Minibinder design against a Myb/SANT-like domain-containing protein from Oleaceae

Target sequence: MEAMSWSDQNEHVFIGILYDDVKVGKLHCSTFTKDDWGKINQEMIVVTKSDFGIERLKGKWNCLRNVHRLFSDLLGHTGVTWDPNTNQVNAIEEIWQHFFTINKRNHTTFRREGCKHYELLGEIFSGSTTTEGLGNVSTQLPPTS

Starting binder: NPLSEDTRYLALRERLAKLPTEELERIVEEMARDPGALSSYERAAVYEVLRLKRREAAEEAAQ

All structures and binding outcomes here are computed predictions, and none has been measured experimentally.

1. With D6N/Y9T/L10E, the modelled interface deteriorates sharply, and the mutant cannot be placed reliably on the target. In the starting design, binder Asp6 hydrogen-bonds to the backbone of target Glu119 and Leu120, Tyr9 rests against target His12 and Leu120, and Leu10 meets target Tyr19, Leu120 and Leu134. A charge in that last, hydrophobic patch is plausibly costly, but all three swaps are suspects.

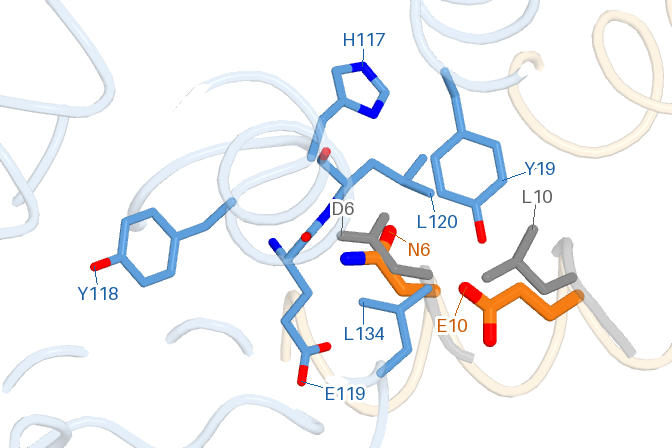
D6N and L10E overlaid on the earlier pose near target Tyr19, Glu119 and Leu120, with old side chains gray, new ones orange and target residues blue. Only one of the repeated predictions is pictured each time, with dashes for its possible hydrogen bonds; the text follows the consensus of the predictions, so the two can differ.

2. L3V/L10F/Y41E also makes the modelled interface deteriorate badly, leaving no trustworthy pose. Binder Leu3 and Tyr41 only graze the target, at Asn85 and His12 respectively, so Leu10 has the most contact to lose. Phenylalanine keeps that position hydrophobic but may be the wrong shape.

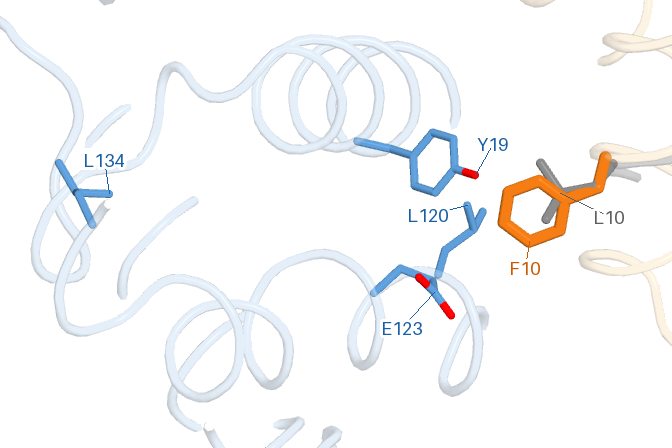
L10F beside target Tyr19, Leu120 and Leu134.

3. S4N/E5K/L10N brings another large deterioration, with the binder's placement uncertain. Its Ser4 originally touches target Pro84 and hydrogen-bonds to Asn85 and Glu119, while its Glu5 has no lasting partner. Disturbing those bonds or making position 10 polar could each explain the result.

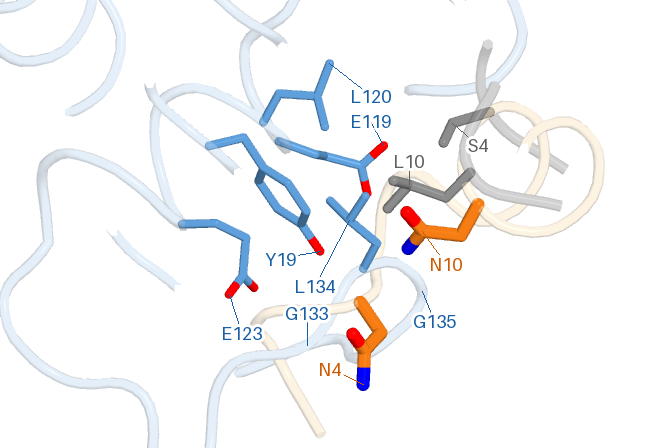
S4N and L10N overlaid on the earlier pose near target Tyr19, Glu119, Leu120 and Leu134.

4. Under Y9F/S40L, the modelled interface deteriorates severely, again without a dependable pose. Binder Tyr9 loses only its hydroxyl, while Ser40, which skims target Asp8, Gln9 and His12, becomes bulky and hydrophobic. The starting contacts do not reveal which matters.

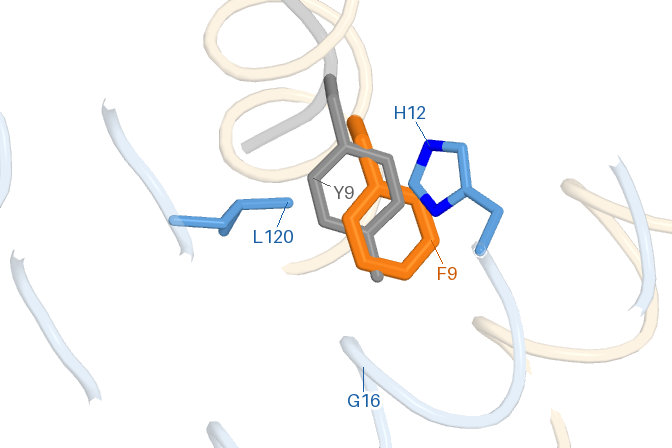
Y9F with target His12, Gly16 and Leu120.

5. Y47L/E48I improves the modelled interface greatly and becomes the current lead. In the binder's third helix, Tyr47 reaches target Gln9, Val13 and Val47, whereas leucine keeps only Gln9. Binder Glu48 lies over target Gly16 and Ile17, close to the like charge of Asp20; isoleucine removes that charge and covers Val13 and Gly16. Binder Ser40, Tyr41 and Ala44 gain contact with target Asp8, His12 and Val13 respectively, while Arg51 and Leu52 lose some packing. Relieved repulsion and a reseated helix are likely explanations, though neither swap is tested alone.

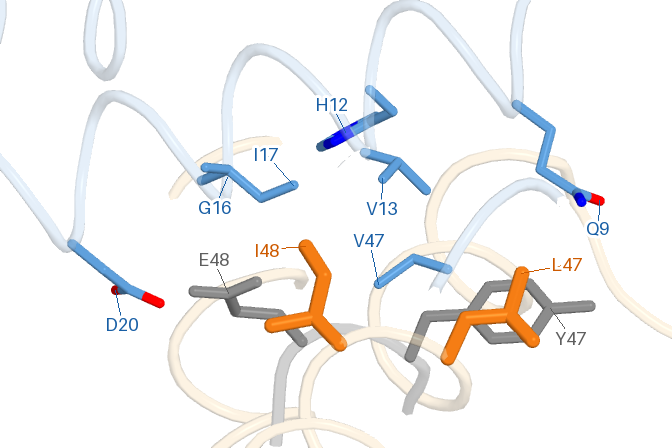
Y47L and E48I near target Gln9, Val13, Gly16, Ile17 and Asp20.

6. The modelled interface deteriorates with D6S/S40P. Binder Ser6 keeps the hydrogen bond to the backbone of target Leu120 but gives up the one to Glu119, along with contact with His117. Binder Pro40 holds target Asp8 and drops Gln9. The binder's Glu5 gains a bond to the target His117 backbone, but its Pro2 and Tyr9 lose links to Asn85 and His12. Either swap could be responsible.

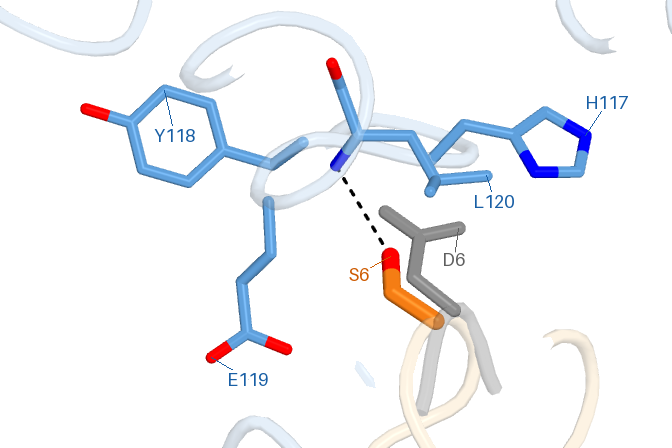
D6S near target His117, Glu119 and Leu120, with the old binder overlaid on the new pose.

7. For D6Q/S40D/R51Y, the result is again a deterioration. Binder Gln6 touches target Glu119 and Leu120 without bonding to their backbone, and Asp40 puts a negative charge beside target Asp8. Binder Tyr51 replaces a salt bridge to target Glu43 with a hydrogen bond, keeping contact with Val46 and Val47. The lost bonds and new repulsion probably both count.

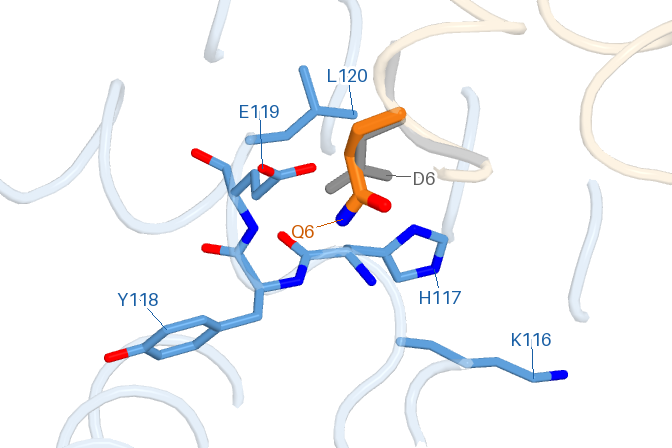
D6Q beside target His117, Glu119 and Leu120.

8. D6F/R55K causes a steep deterioration in the modelled interface. Binder Lys55 preserves arginine's salt bridge to target Glu43, which points suspicion at position 6. The binder's new ring reaches target Tyr19 and Glu123 but cannot make the backbone hydrogen bonds, and its neighbour Leu10 loses target Leu120, perhaps through crowding.

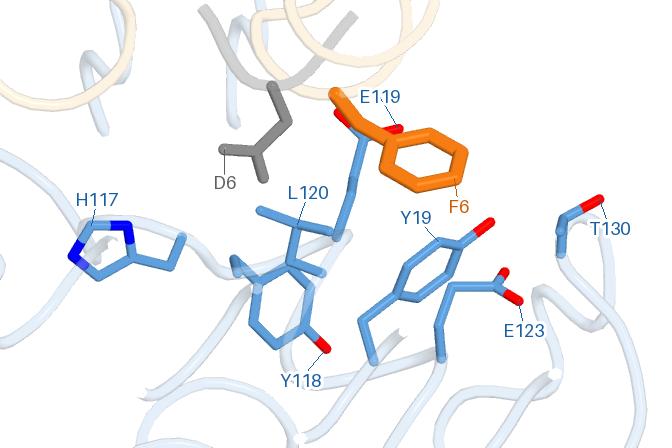
D6F among target Tyr19, Glu119, Leu120 and Glu123.

9. T7R/R13K leaves the modelled interface essentially unchanged, so the current lead stays. Binder Arg7 turns a glancing contact with target Glu119 into a salt bridge, and Lys13 maintains the bridge to target Asp20. The added charge pair may be too exposed to help, or offset by binder Arg55 approaching target Lys26.

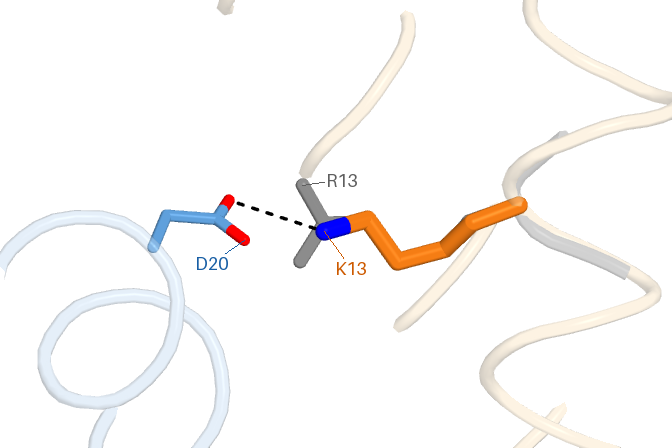
R13K opposite target Asp20, with the old binder overlaid on the new pose.

10. With S40N/Y41V, the modelled interface deteriorates. Binder Asn40 only brushes target Asp8 and Gln9, where serine sits snugly, and the smaller Val41 still meets target His12. Binder Ile48 gains target Ile17 while Ala44 loses Val13, suggesting a less favorable seating of the helix.

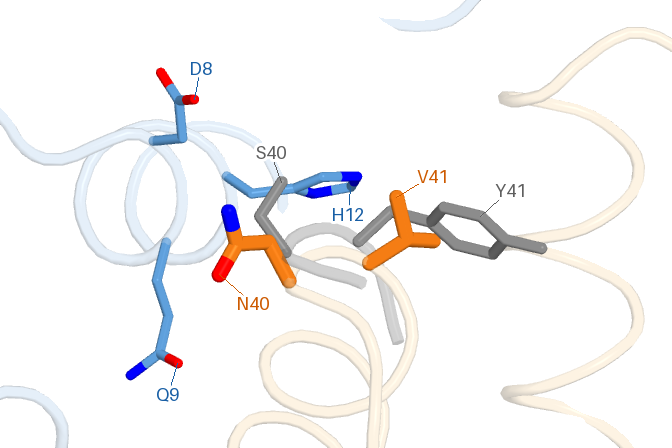
S40N and Y41V facing target Asp8, Gln9 and His12.

11. D6S/I48L/R51H improves the modelled interface, and this mutant is carried forward as the current lead. Binder Ser6 sheds the negative charge beside target Glu119 and retains the bond to the Leu120 backbone. Binder Leu48 shifts from target Val13 and Gly16 to Gly16 and Ile17. Binder His51 trades the salt bridge with target Glu43 for a hydrogen bond and close packing, still touching Val46 and Val47. D6S also appears in mutant 6, so it does not ensure a gain, and the credit here cannot be divided.

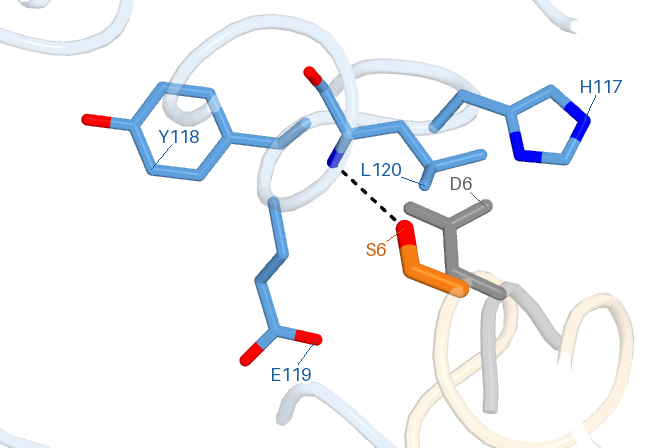
D6S with target His117, Glu119 and Leu120.

12. After E5Y/L48S, the modelled interface deteriorates markedly. Binder Tyr5 leans on target Lys116 in place of glutamate's hydrogen bond to the His117 backbone. Binder Ser48 leaves target Gly16 and Ile17 and scarcely reaches Val13. Uncovering that nonpolar surface is a likely cost, alongside the lost bond.

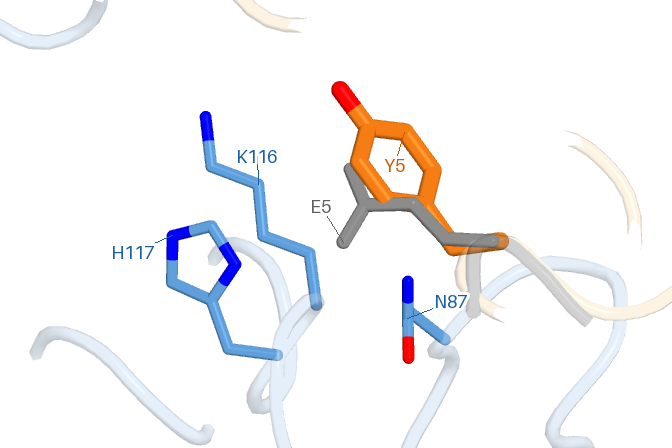
E5Y near target Lys116 and His117.

13. A large deterioration follows L3I/R8S/L48Q. Binder position 3 remains marginal, but Ser8 loses arginine's hydrogen bond to target Asn85, and binder Pro2 and Ser4 slip off the same target loop. Binder Gln48 keeps target Gly16 but not Ile17. Two separate parts of the interface appear weakened at once.

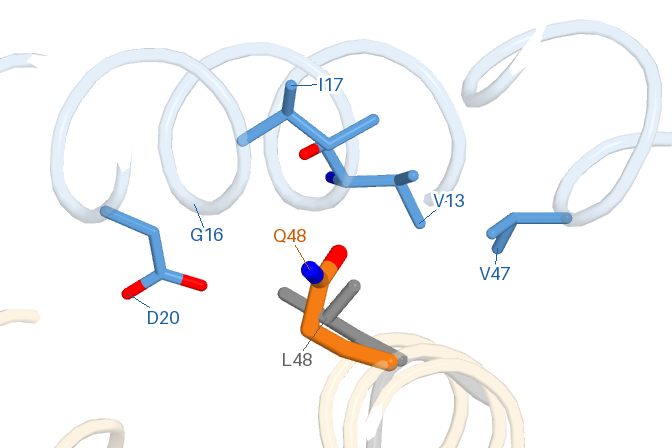
L48Q beside target Val13, Gly16, Ile17 and Asp20.

14. Y9F/L10F makes the modelled interface deteriorate heavily. Binder Phe9 touches target Leu120 as tyrosine does, but Phe10 loses Leu120 and keeps only Tyr19. Binder Leu48 also moves from target Gly16 toward Val13. A poorly fitting ring at position 10 would agree with mutant 2, although Y9F likewise recurs from mutant 4.

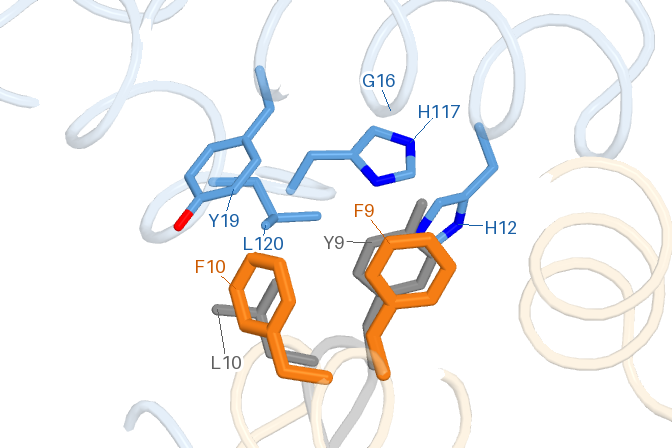
Y9F and L10F near target His12, Tyr19 and Leu120.

15. The modelled interface deteriorates sharply with Y41K/A44T/L47F. Binder Lys41 and Thr44 retain their target partners, His12 for both and Val13 for the latter, but Phe47 only skirts target Gln9 and Val47. Binder Ser40 and Arg43 lose packing with target Asp8 and Gln9, and His51 loses its bond to Glu43. Added bulk at 44 or 47 may lift the helix away.

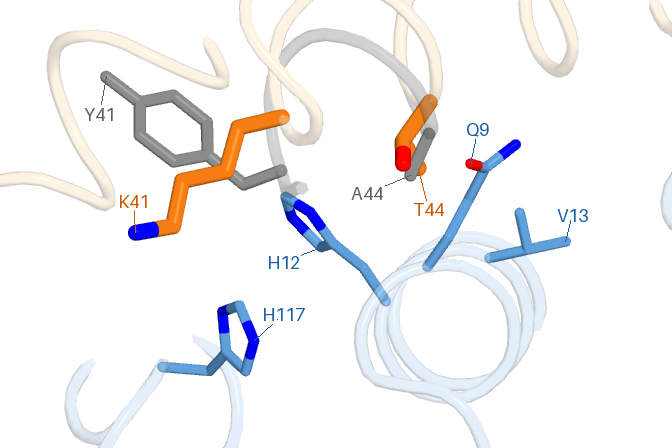
Y41K and A44T near target Gln9, His12 and Val13.

16. L3V/S40Y/Y41F makes no appreciable difference to the modelled interface and is not kept. Binder Val3 stays peripheral, and Phe41 preserves contact with target His12. Binder Tyr40 spreads over target Asp8, Gln9 and His12, while Leu47 loses Gln9, possibly cancelling any gain. Position 40 can evidently accommodate a large residue in this setting.

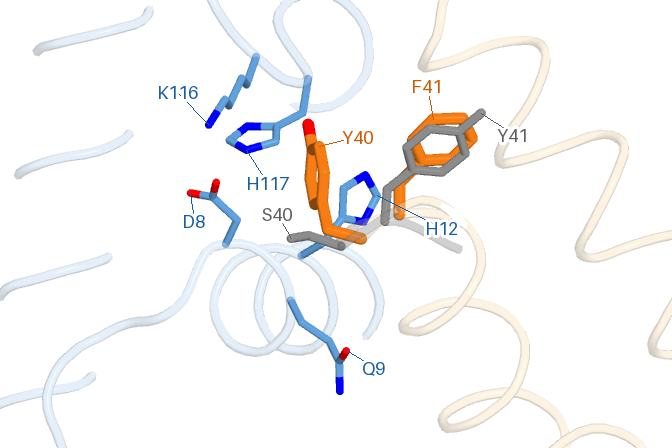
S40Y and Y41F against target Asp8, Gln9 and His12.

17. With L3T/R8S/R13N, the modelled interface deteriorates drastically and no reliable pose emerges. Binder Leu3 has little contact to lose, but Arg8 supplies a hydrogen bond to target Asn85 and Arg13 a salt bridge to target Asp20. Shorter, neutral replacements probably release both tethers of the first helix.

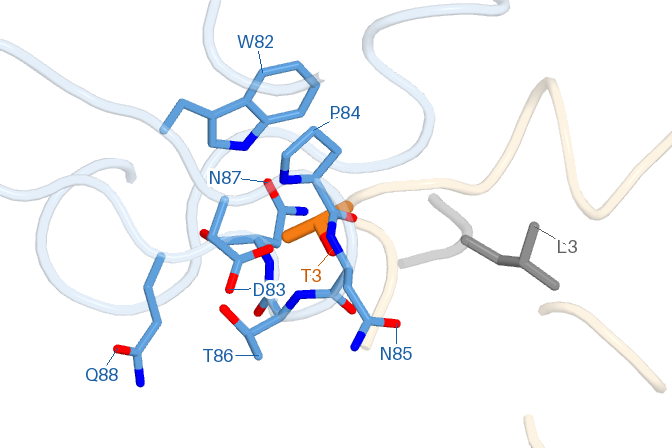
L3T overlaid on the earlier pose near target Pro84, Asn85 and Thr86.

The best design overall is mutant 11, which carries D6S/Y47L/E48L/R51H relative to the start. Its modelled interface is greatly improved and confidently predicted.

Final binder: NPLSESTRYLALRERLAKLPTEELERIVEEMARDPGALSSYERAAVLLVLHLKRREAAEEAAQ

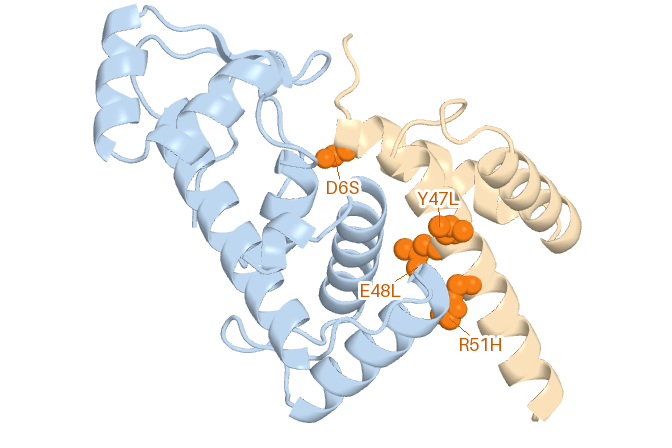
The final complex, with the target pale blue, the binder pale orange and side chains that differ from the start as orange spheres.

The predictions favor a binder that engages this target with its first and third helices, though each preference is inferred from swaps made in combination. On the third helix, they favor leucine or isoleucine at binder position 48, over the target's Val13, Gly16 and Ile17 patch, with leucine at 47 and a small alanine at 44. Binder His51 suits target Glu43, Val46 and Val47, supported by a positive residue at 55. Binder Arg43 bonds to target Gln9, an aromatic ring at 41 suits target His12, and serine or tyrosine serves at 40.

On the first helix, the predictions favor keeping binder Tyr9 and Leu10 against target Leu120, with Leu10 also meeting Tyr19. Position 6 suits a short side chain that can hydrogen-bond to the target Leu120 backbone. Binder Arg8 should stay within reach of target Asn85, and arginine or lysine at 13 should face target Asp20. The features to avoid are polar or charged residues at binder position 48, replacements for Leu10, a ring at 6, extra bulk at 44 and 47, and acidic side chains beside target Asp8 or Asp20.